Exploring a nanobody interface with a glutaredoxin domain-containing protein

The surface this nanobody covers is made of a helical stretch, a neighboring strand, the loop between them and the start of the target chain. It belongs to a glutaredoxin domain-containing protein from the PVC group of bacteria. All structures and binding outcomes here are computational predictions, and none comes from an assay.

Target sequence: MAAKYQIKVFGKQGCDKCHTLNQRLDKLLAKDEYADFDKIYCDVETIDGLVAFSEAECINPSRIPAMIVGEWSEDKGEYTLVDTKQPGAKDAICKKAKLYQYIGLQTDYSDVGKGVISPKMIQSVLAEASA

Starting nanobody: QVQLQESGGGLVQAGGSLRLSCAASGRTDSIQDIGWFRQAPGKEREFVAAIKWRGGYTNYADSVKGRFTISRDNAKNTVYLQMNSLKPEDTAVYYCAARSYSDYTNDFVYWGQGTQVTVSS

Here is the predicted structure of the unmutated complex.
């Protein structure tokens, strides 16, 4: 029986921000509150990780590390992306992309985001997924 | 970081039952799931069953569904594999393994030493 939700983390070796995101998720997922969440790490410099990244179709490659949250679909036998009720601004570079339509986080390297994915941002996304 | 100790293996007649135990120690709060794998002589190691450490979600290989049950005793940090209706083809060394949140891989990286299960006809 699959867990209700799966977090895919997209990162790579030698990436300090990827390490930080993964650590923050690990601390949260060690709590009973998040028992319905599973996590997999997708190293985009491996074949399997790159395939997972390509199949997501909603992540800007310049905004790694990133995470997406899927919900288990009994009908399809797989995790499917869930529409967010709070879609963000569209990515001007990826006009075709489904960025900000699905529950997840991508790193914002601009002066506004400063390359940060905080624990509060993560908790907000996971709360939305399980609402 | 995570240490695993199997017990409960032995010799059993076909149609019989056996319960394996996997005691976890070390950084057990970082465990994502515990799985059982088996390897018969001359064959590749194969997945048997897994249980998510928190939430109790389970997964089984098709060859053992309905016969084997995986469970966890939170108080003892121990995972059990109840094996019923055993067949000679279940004969193997059984390994428990753990996957941890703190690794950059989806592989099971912490392994016990294995326990022999022999099912005689």
């Amino acid at each position: 029986m699959a867990a209700k939700y799966q977090i895919k983390v997209f990162g790579k070796q030698g990436c300090d921000k990827c390490h930080t995101l993964n650590q923050r998720l690990d601390k949260l997922l060690a709590k009973d509150e998040y028992a319905d969440f599973d996590k997999i790490y997708c190293d985009v410099e491996t074949i399997d990780g790159l395939v997972a990244f390509s199949e997501a179709e909603c992540i800007n490659p310049s905004r790694i590390p990133a995470m997406i949250v899927g919900e288990w679909s009994e009908d399809k036998g797989e995790y499917t992306l869930v529409d967010t009720k709070q879609p963000g601004a569209k990515d001007a570079i990826c006009k075709k992309a489904k960025l900000y339509q699905y529950i997840g986080l991508q790193t914002d390297y601009s002066d506004v985001g400063k390359g940060v994915i905080s624990p509060k941002m993560i908790q907000s996304v996971l709360a939305e997924a399980s609402a | 970081q995570v240490q695993l100790q199997e017990s409960g293996g032995g010799l059993v007649q076909a149609g019989g039952s056996l319960r394996l135990s996997c005691a976890a120690s070390g950084r057990t709060d970082s465990i994502q799931d515990i799985g059982w794998f088996r390897q018969a002589p001359g064959k590749e190691r194969e997945f048997v069953a897994a249980i998510k450490w928190r939430g109790g979600y389970t997964n089984y290989a098709d060859s053992v569904k309905g016969r084997f049950t995986i469970s966890r005793d939170n108080a003892k940090n121990t995972v059990y594999l109840q094996m019923n209706s055993l067949k000679p083809e279940d004969t193997a060394v059984y390994y428990c393994a753990a996957r941890s949140y703190s690794d950059y891989t989806n592989d099971f990286v912490y392994w016990g030493q294995g326990t022999q299960v022999t099912v005689s006809s």

Residues are numbered sequentially along each chain, not by an antibody scheme. Each candidate adds one mutation to the best design so far and is compared with it.

The first candidate carries R99E in the binder's CDR3 loop, where R99 only grazes target D38. True or false: would R99E favor binding?

Prediction: False; it would strongly disfavor binding. No reliable bound arrangement emerges. Repulsion between the new glutamate and target D38 is a plausible cause.

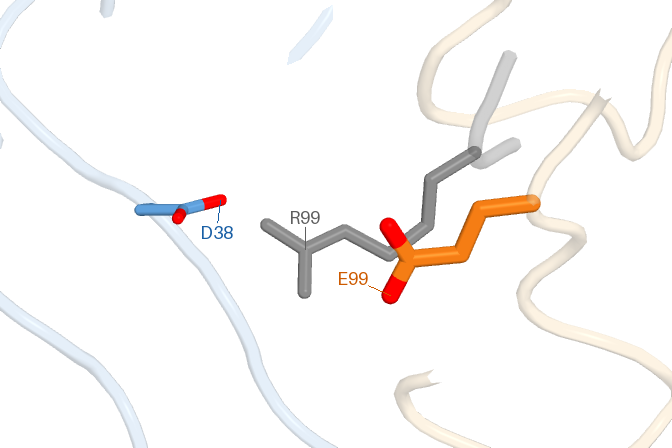
R99E near target D38, with the old side chain gray, the new one orange and the target blue. Only one of the repeated predictions is pictured each time, with dashes for its possible hydrogen bonds; only those that persist from model to model count as bonds in the text.

In CDR2, binder Y57 rests against target M1, A2, A3 and D36, and hydrogen-bonds to D36. What is your verdict on Y57R?

Prediction: Highly detrimental. The binder can no longer be placed with confidence. Although arginine could pair with an aspartate, it probably cannot replace the ring's packing.

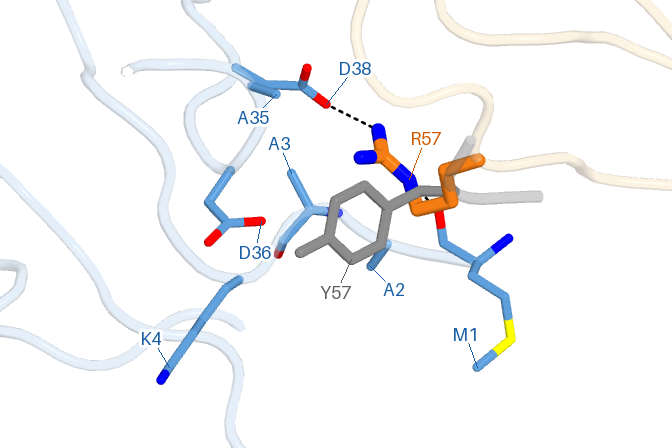
Y57R with target M1 to K4, A35, D36 and D38.

Y57W puts a larger aromatic ring in place of that same tyrosine. What would you expect it to do to binding, if anything?

Prediction: Probably weaken it greatly. No convincing complex forms, which suggests that aromatic character is not enough without tyrosine's shape or hydroxyl.

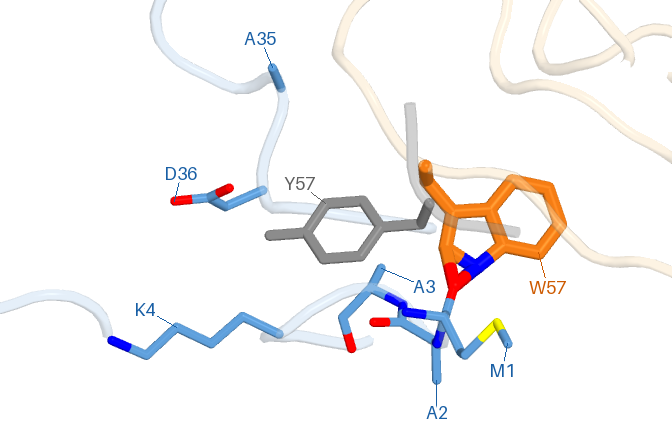
Y57W with target M1 to K4, A35 and D36.

Y57L exchanges the tyrosine for a branched, nonpolar side chain. Will the target be bound less tightly?

Prediction: Yes, much less tightly. The binder's position becomes uncertain, perhaps because leucine offers neither a flat ring nor a hydrogen bond to target D36.

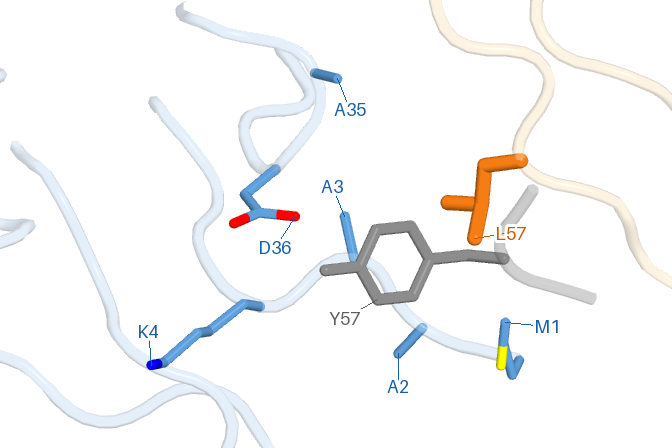
Y57L with target M1 to K4, A35 and D36.

Binder Y101, in CDR3, lies against D26 and L29 on the target helix. How would you rate Y101D: helps, hurts or neutral?

Prediction: Hurts badly. There is no dependable binding mode. Aspartate likely gives up the packing while bringing a negative charge toward target D26.

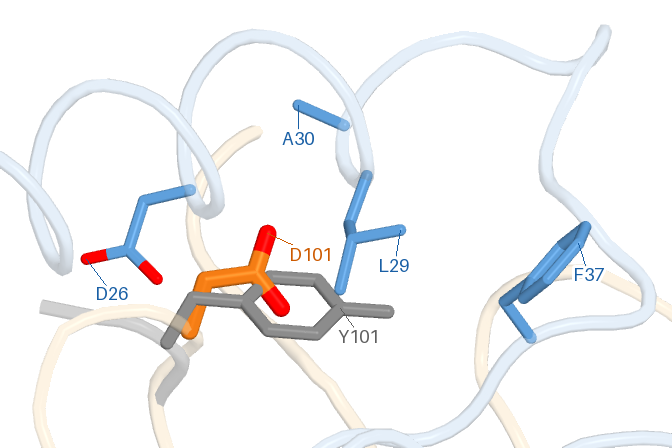
Y101D, laid onto the earlier design's pose, with target D26, L29, A30 and F37.

Binder N106, also in CDR3, touches target I40 and hydrogen-bonds to the backbone of target Y41. Which better describes the N106G candidate: a stronger binder than the best design so far, or a weaker one?

Prediction: A far weaker one. It finds no settled fit. Removing the side chain presumably removes an anchor on the target strand.

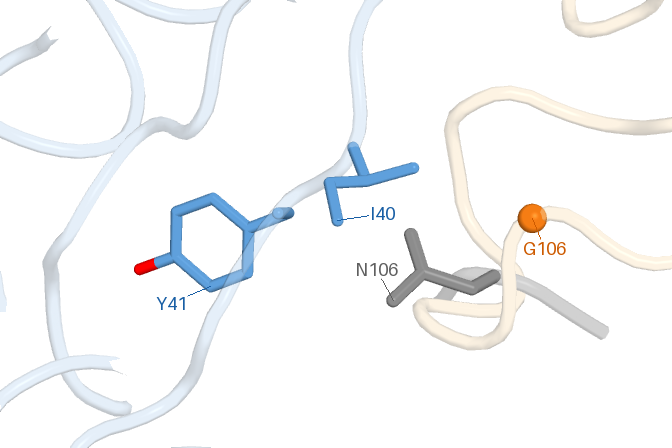
N106G with target I40 and Y41.

Binder D103, in CDR3, has no lasting contact with the target. D103E keeps its charge and lengthens it by one carbon. True or false: would this favor binding?

Prediction: True. E103 hydrogen-bonds to target H19 and sits against H19, N22 and Y41, while binder Y104 loses its packing with Y41. The extra reach seems to outweigh that loss. D103E is carried forward into the best design so far.

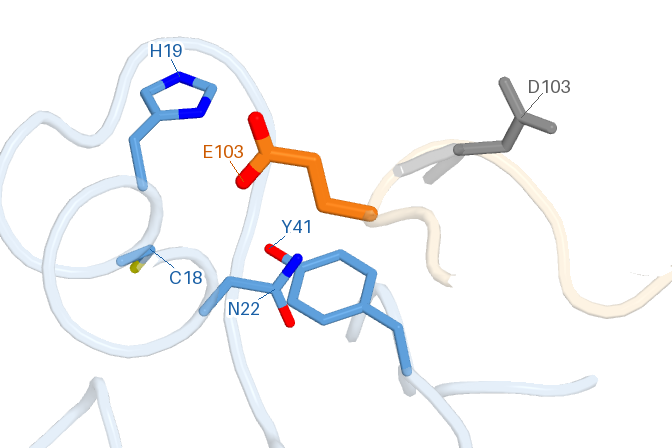
D103E, with the old binder laid onto the new pose, beside target C18, H19, N22 and Y41.

In this design, binder R54 of CDR2 hydrogen-bonds to the backbone of target A30 and leans on A30 and A35. Your verdict on R54L?

Prediction: Very detrimental. No trustworthy complex results. Leucine might suit the alanines, but its side chain cannot make the hydrogen bond, which may be the important loss.

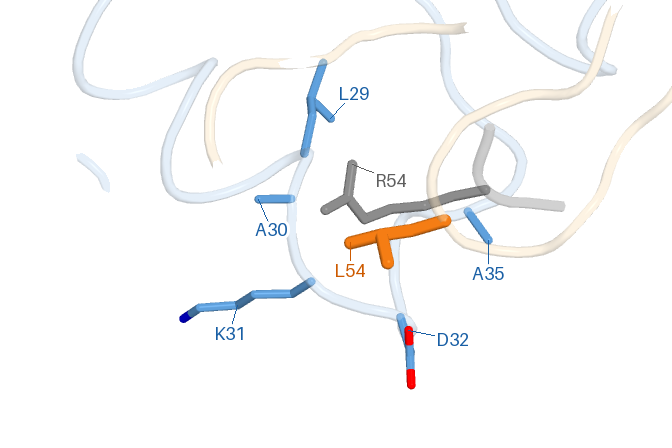
R54L with target L29 to D32 and A35.

N106S puts a smaller polar residue where the binder's asparagine meets target I40 and the Y41 backbone. What effect on binding would you expect?

Prediction: Probably a large weakening. The bound arrangement is unresolved. Serine can form hydrogen bonds, so this result and the glycine one suggest that asparagine's reach and geometry matter.

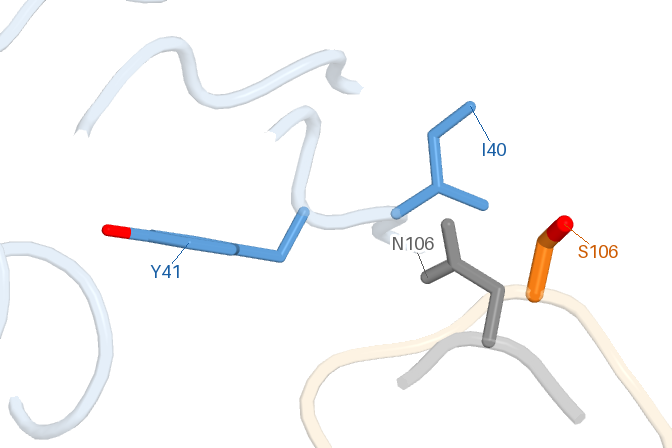
N106S with target I40 and Y41.

Y57L is now tried alongside E103. Here binder Y57 contacts target M1 through K4 and D36, with a hydrogen bond to D36. Will the target be held less tightly after the mutation?

Prediction: Yes, far less tightly. The binder again lacks a reliable placement. The gain in CDR3 apparently does not make this tyrosine dispensable.

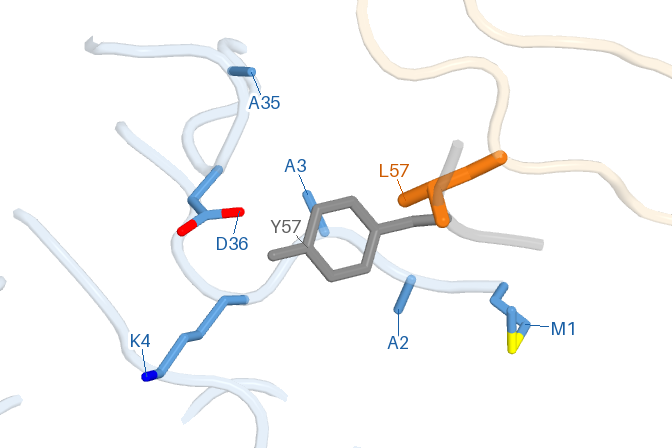
Y57L with target M1 to K4, A35 and D36.

R54N substitutes a short, neutral amide for the binder arginine that contacts target A30 and A35. Does it help, hurt or make no difference?

Prediction: It hurts severely. No clear binding mode remains. With both leucine and asparagine faring poorly, arginine's length, charge or both are probably needed.

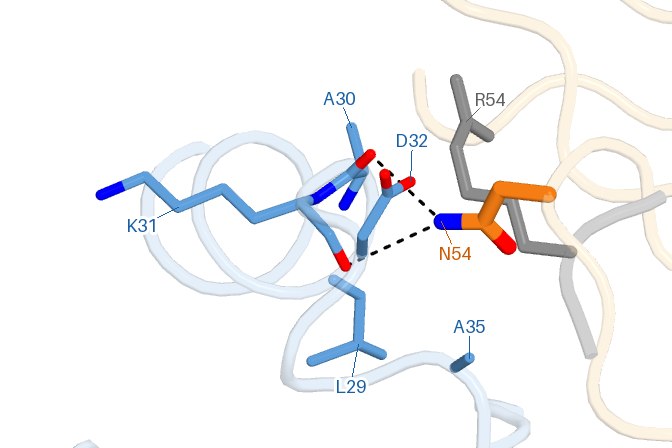
R54N with target L29 to D32 and A35.

E103N replaces the binder glutamate that hydrogen-bonds to target H19 and also meets N22 and Y41. Is this candidate a stronger binder than the best design so far, or a weaker one?

Prediction: A weaker one. N103 merely brushes target N22. Asparagine is about as short as the original aspartate, which supports reach as the explanation, though the lost charge may contribute. E103 stays.

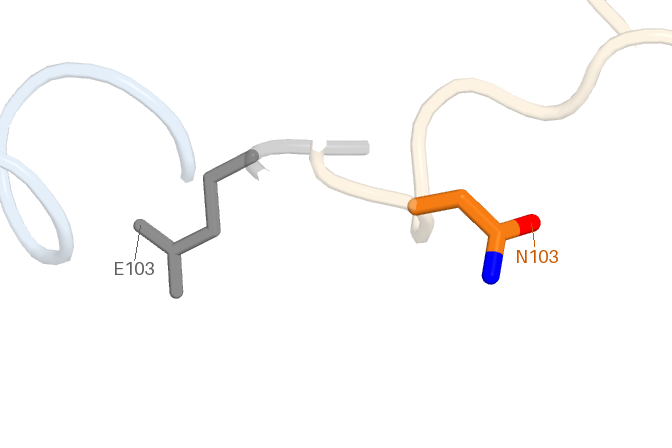
E103N, with the old binder laid onto the new pose and no target residue close enough to draw.

Binder G55, in CDR2, makes only glancing contact with target A35. True or false: would G55S favor binding?

Prediction: False; it would sharply disfavor binding. The complex becomes uncertain. So faint a contact does not explain this, but the loop may need a backbone shape that glycine adopts most easily.

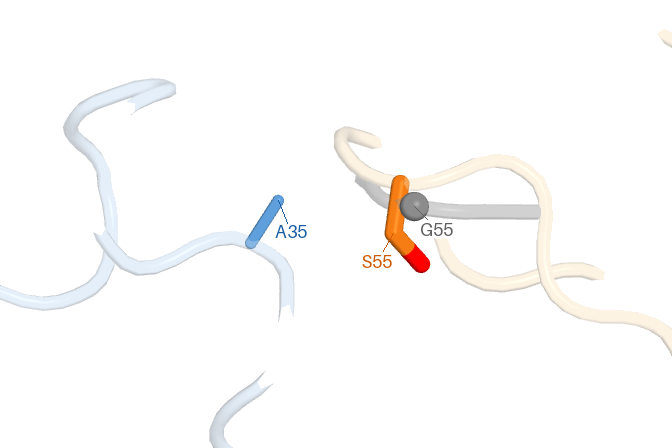
G55S with target A35.

Binder S102, in CDR3, lightly skims target N22, K39 and Y41. What is the verdict on S102M?

Prediction: Strongly detrimental. No credible fit is found. The contacts leave the cause unclear, although methionine may be too bulky for this part of the loop.

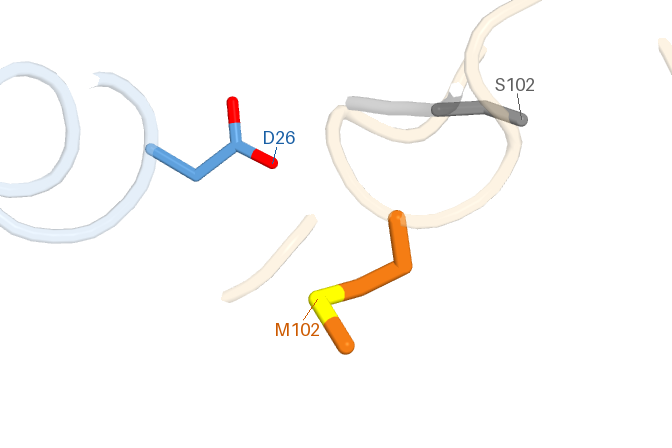
S102M, laid onto the earlier design's pose, with target D26.

Y101R places a long, positive side chain where the binder's tyrosine now rests on target D26, L29 and K39. What would you expect it to do to binding?

Prediction: Probably strengthen it. R101 keeps the packing against target D26 and L29, forms a salt bridge with D26 and hydrogen-bonds to that residue's backbone. Its own backbone hydrogen-bonds to target N22 and K39.

CDR1 gains contacts too: binder R27 forms a salt bridge with target D26, binder S30 hydrogen-bonds to it, and binder Q32 settles against target D38. Charge complementarity around D26 would explain both this result and that of Y101D. Y101R joins D103E in the best design so far.

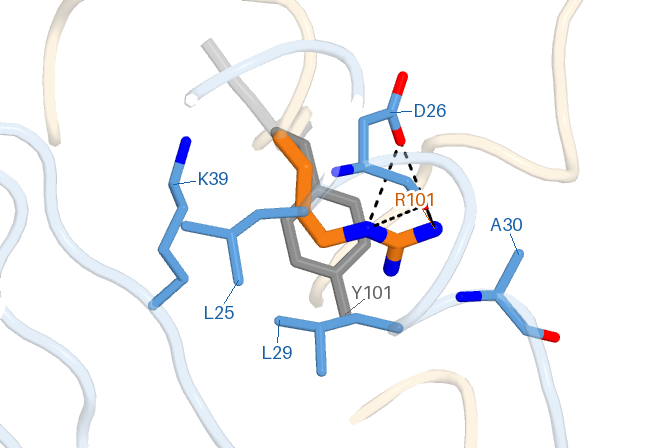
Y101R with target L25, D26, L29, A30 and K39.

G55E adds an acidic side chain to the binder glycine, which still just reaches target A35. Will the target be bound less tightly?

Prediction: Yes, much less tightly. The binder has no well-defined placement. As with serine, a side chain may disturb the loop, and nearby target D36 and D38 could add repulsion.

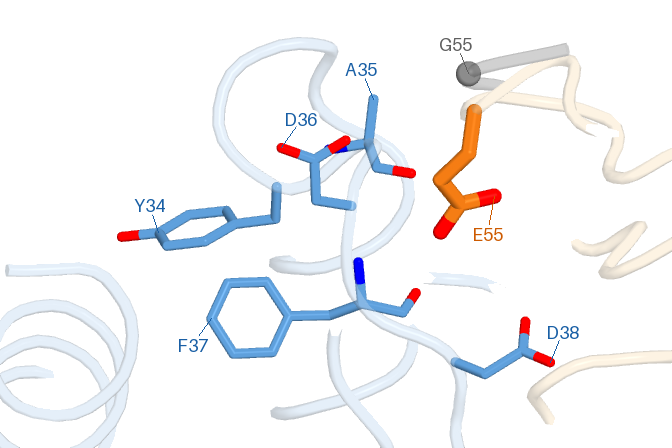
G55E, laid onto the earlier design's pose, with target Y34 to D38.

The best design overall carries D103E and Y101R. Its interface is modelled with confidence, and it is predicted to bind far better than the starting nanobody.

Final sequence: QVQLQESGGGLVQAGGSLRLSCAASGRTDSIQDIGWFRQAPGKEREFVAAIKWRGGYTNYADSVKGRFTISRDNAKNTVYLQMNSLKPEDTAVYYCAARSRSEYTNDFVYWGQGTQVTVSS

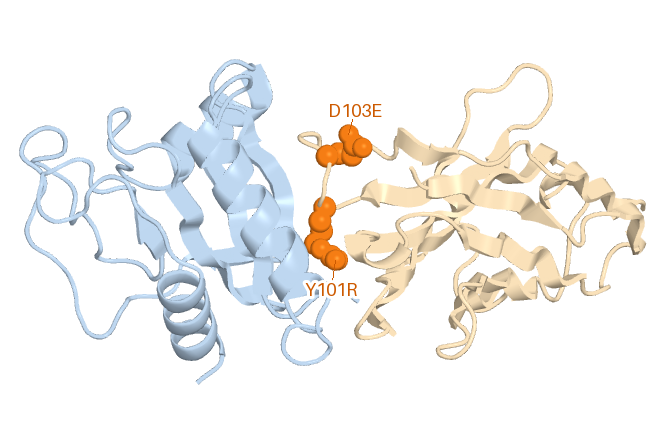
The final complex, with the target pale blue, the binder pale orange and the side chains changed by D103E and Y101R as orange spheres.

On the target helix, the predictions favor positive and polar groups around D26, supplied by binder R101, R27 and S30, with R101 also covering target L29. They favor glutamate over shorter side chains at binder position 103. Its contacts are not evident in the final complex, however, where binder Y104 lies against target H19, N22 and Y41, so its role there is less certain.

At the target's N-terminus and connecting loop, they favor tyrosine at binder position 57 and arginine at 54, which in the final complex also forms a salt bridge with target D32. Along the strand, they favor asparagine at binder position 106. Binder Q32, K52 and T58 add hydrogen bonds to the target backbone, though no mutation tests them.

The predictions argue against acidic residues at binder positions 99 and 101, against replacing the glycine at 55, and against the bulk of methionine at 102. Overall, they favor side chains that can both lie against this surface and reach a polar partner on it.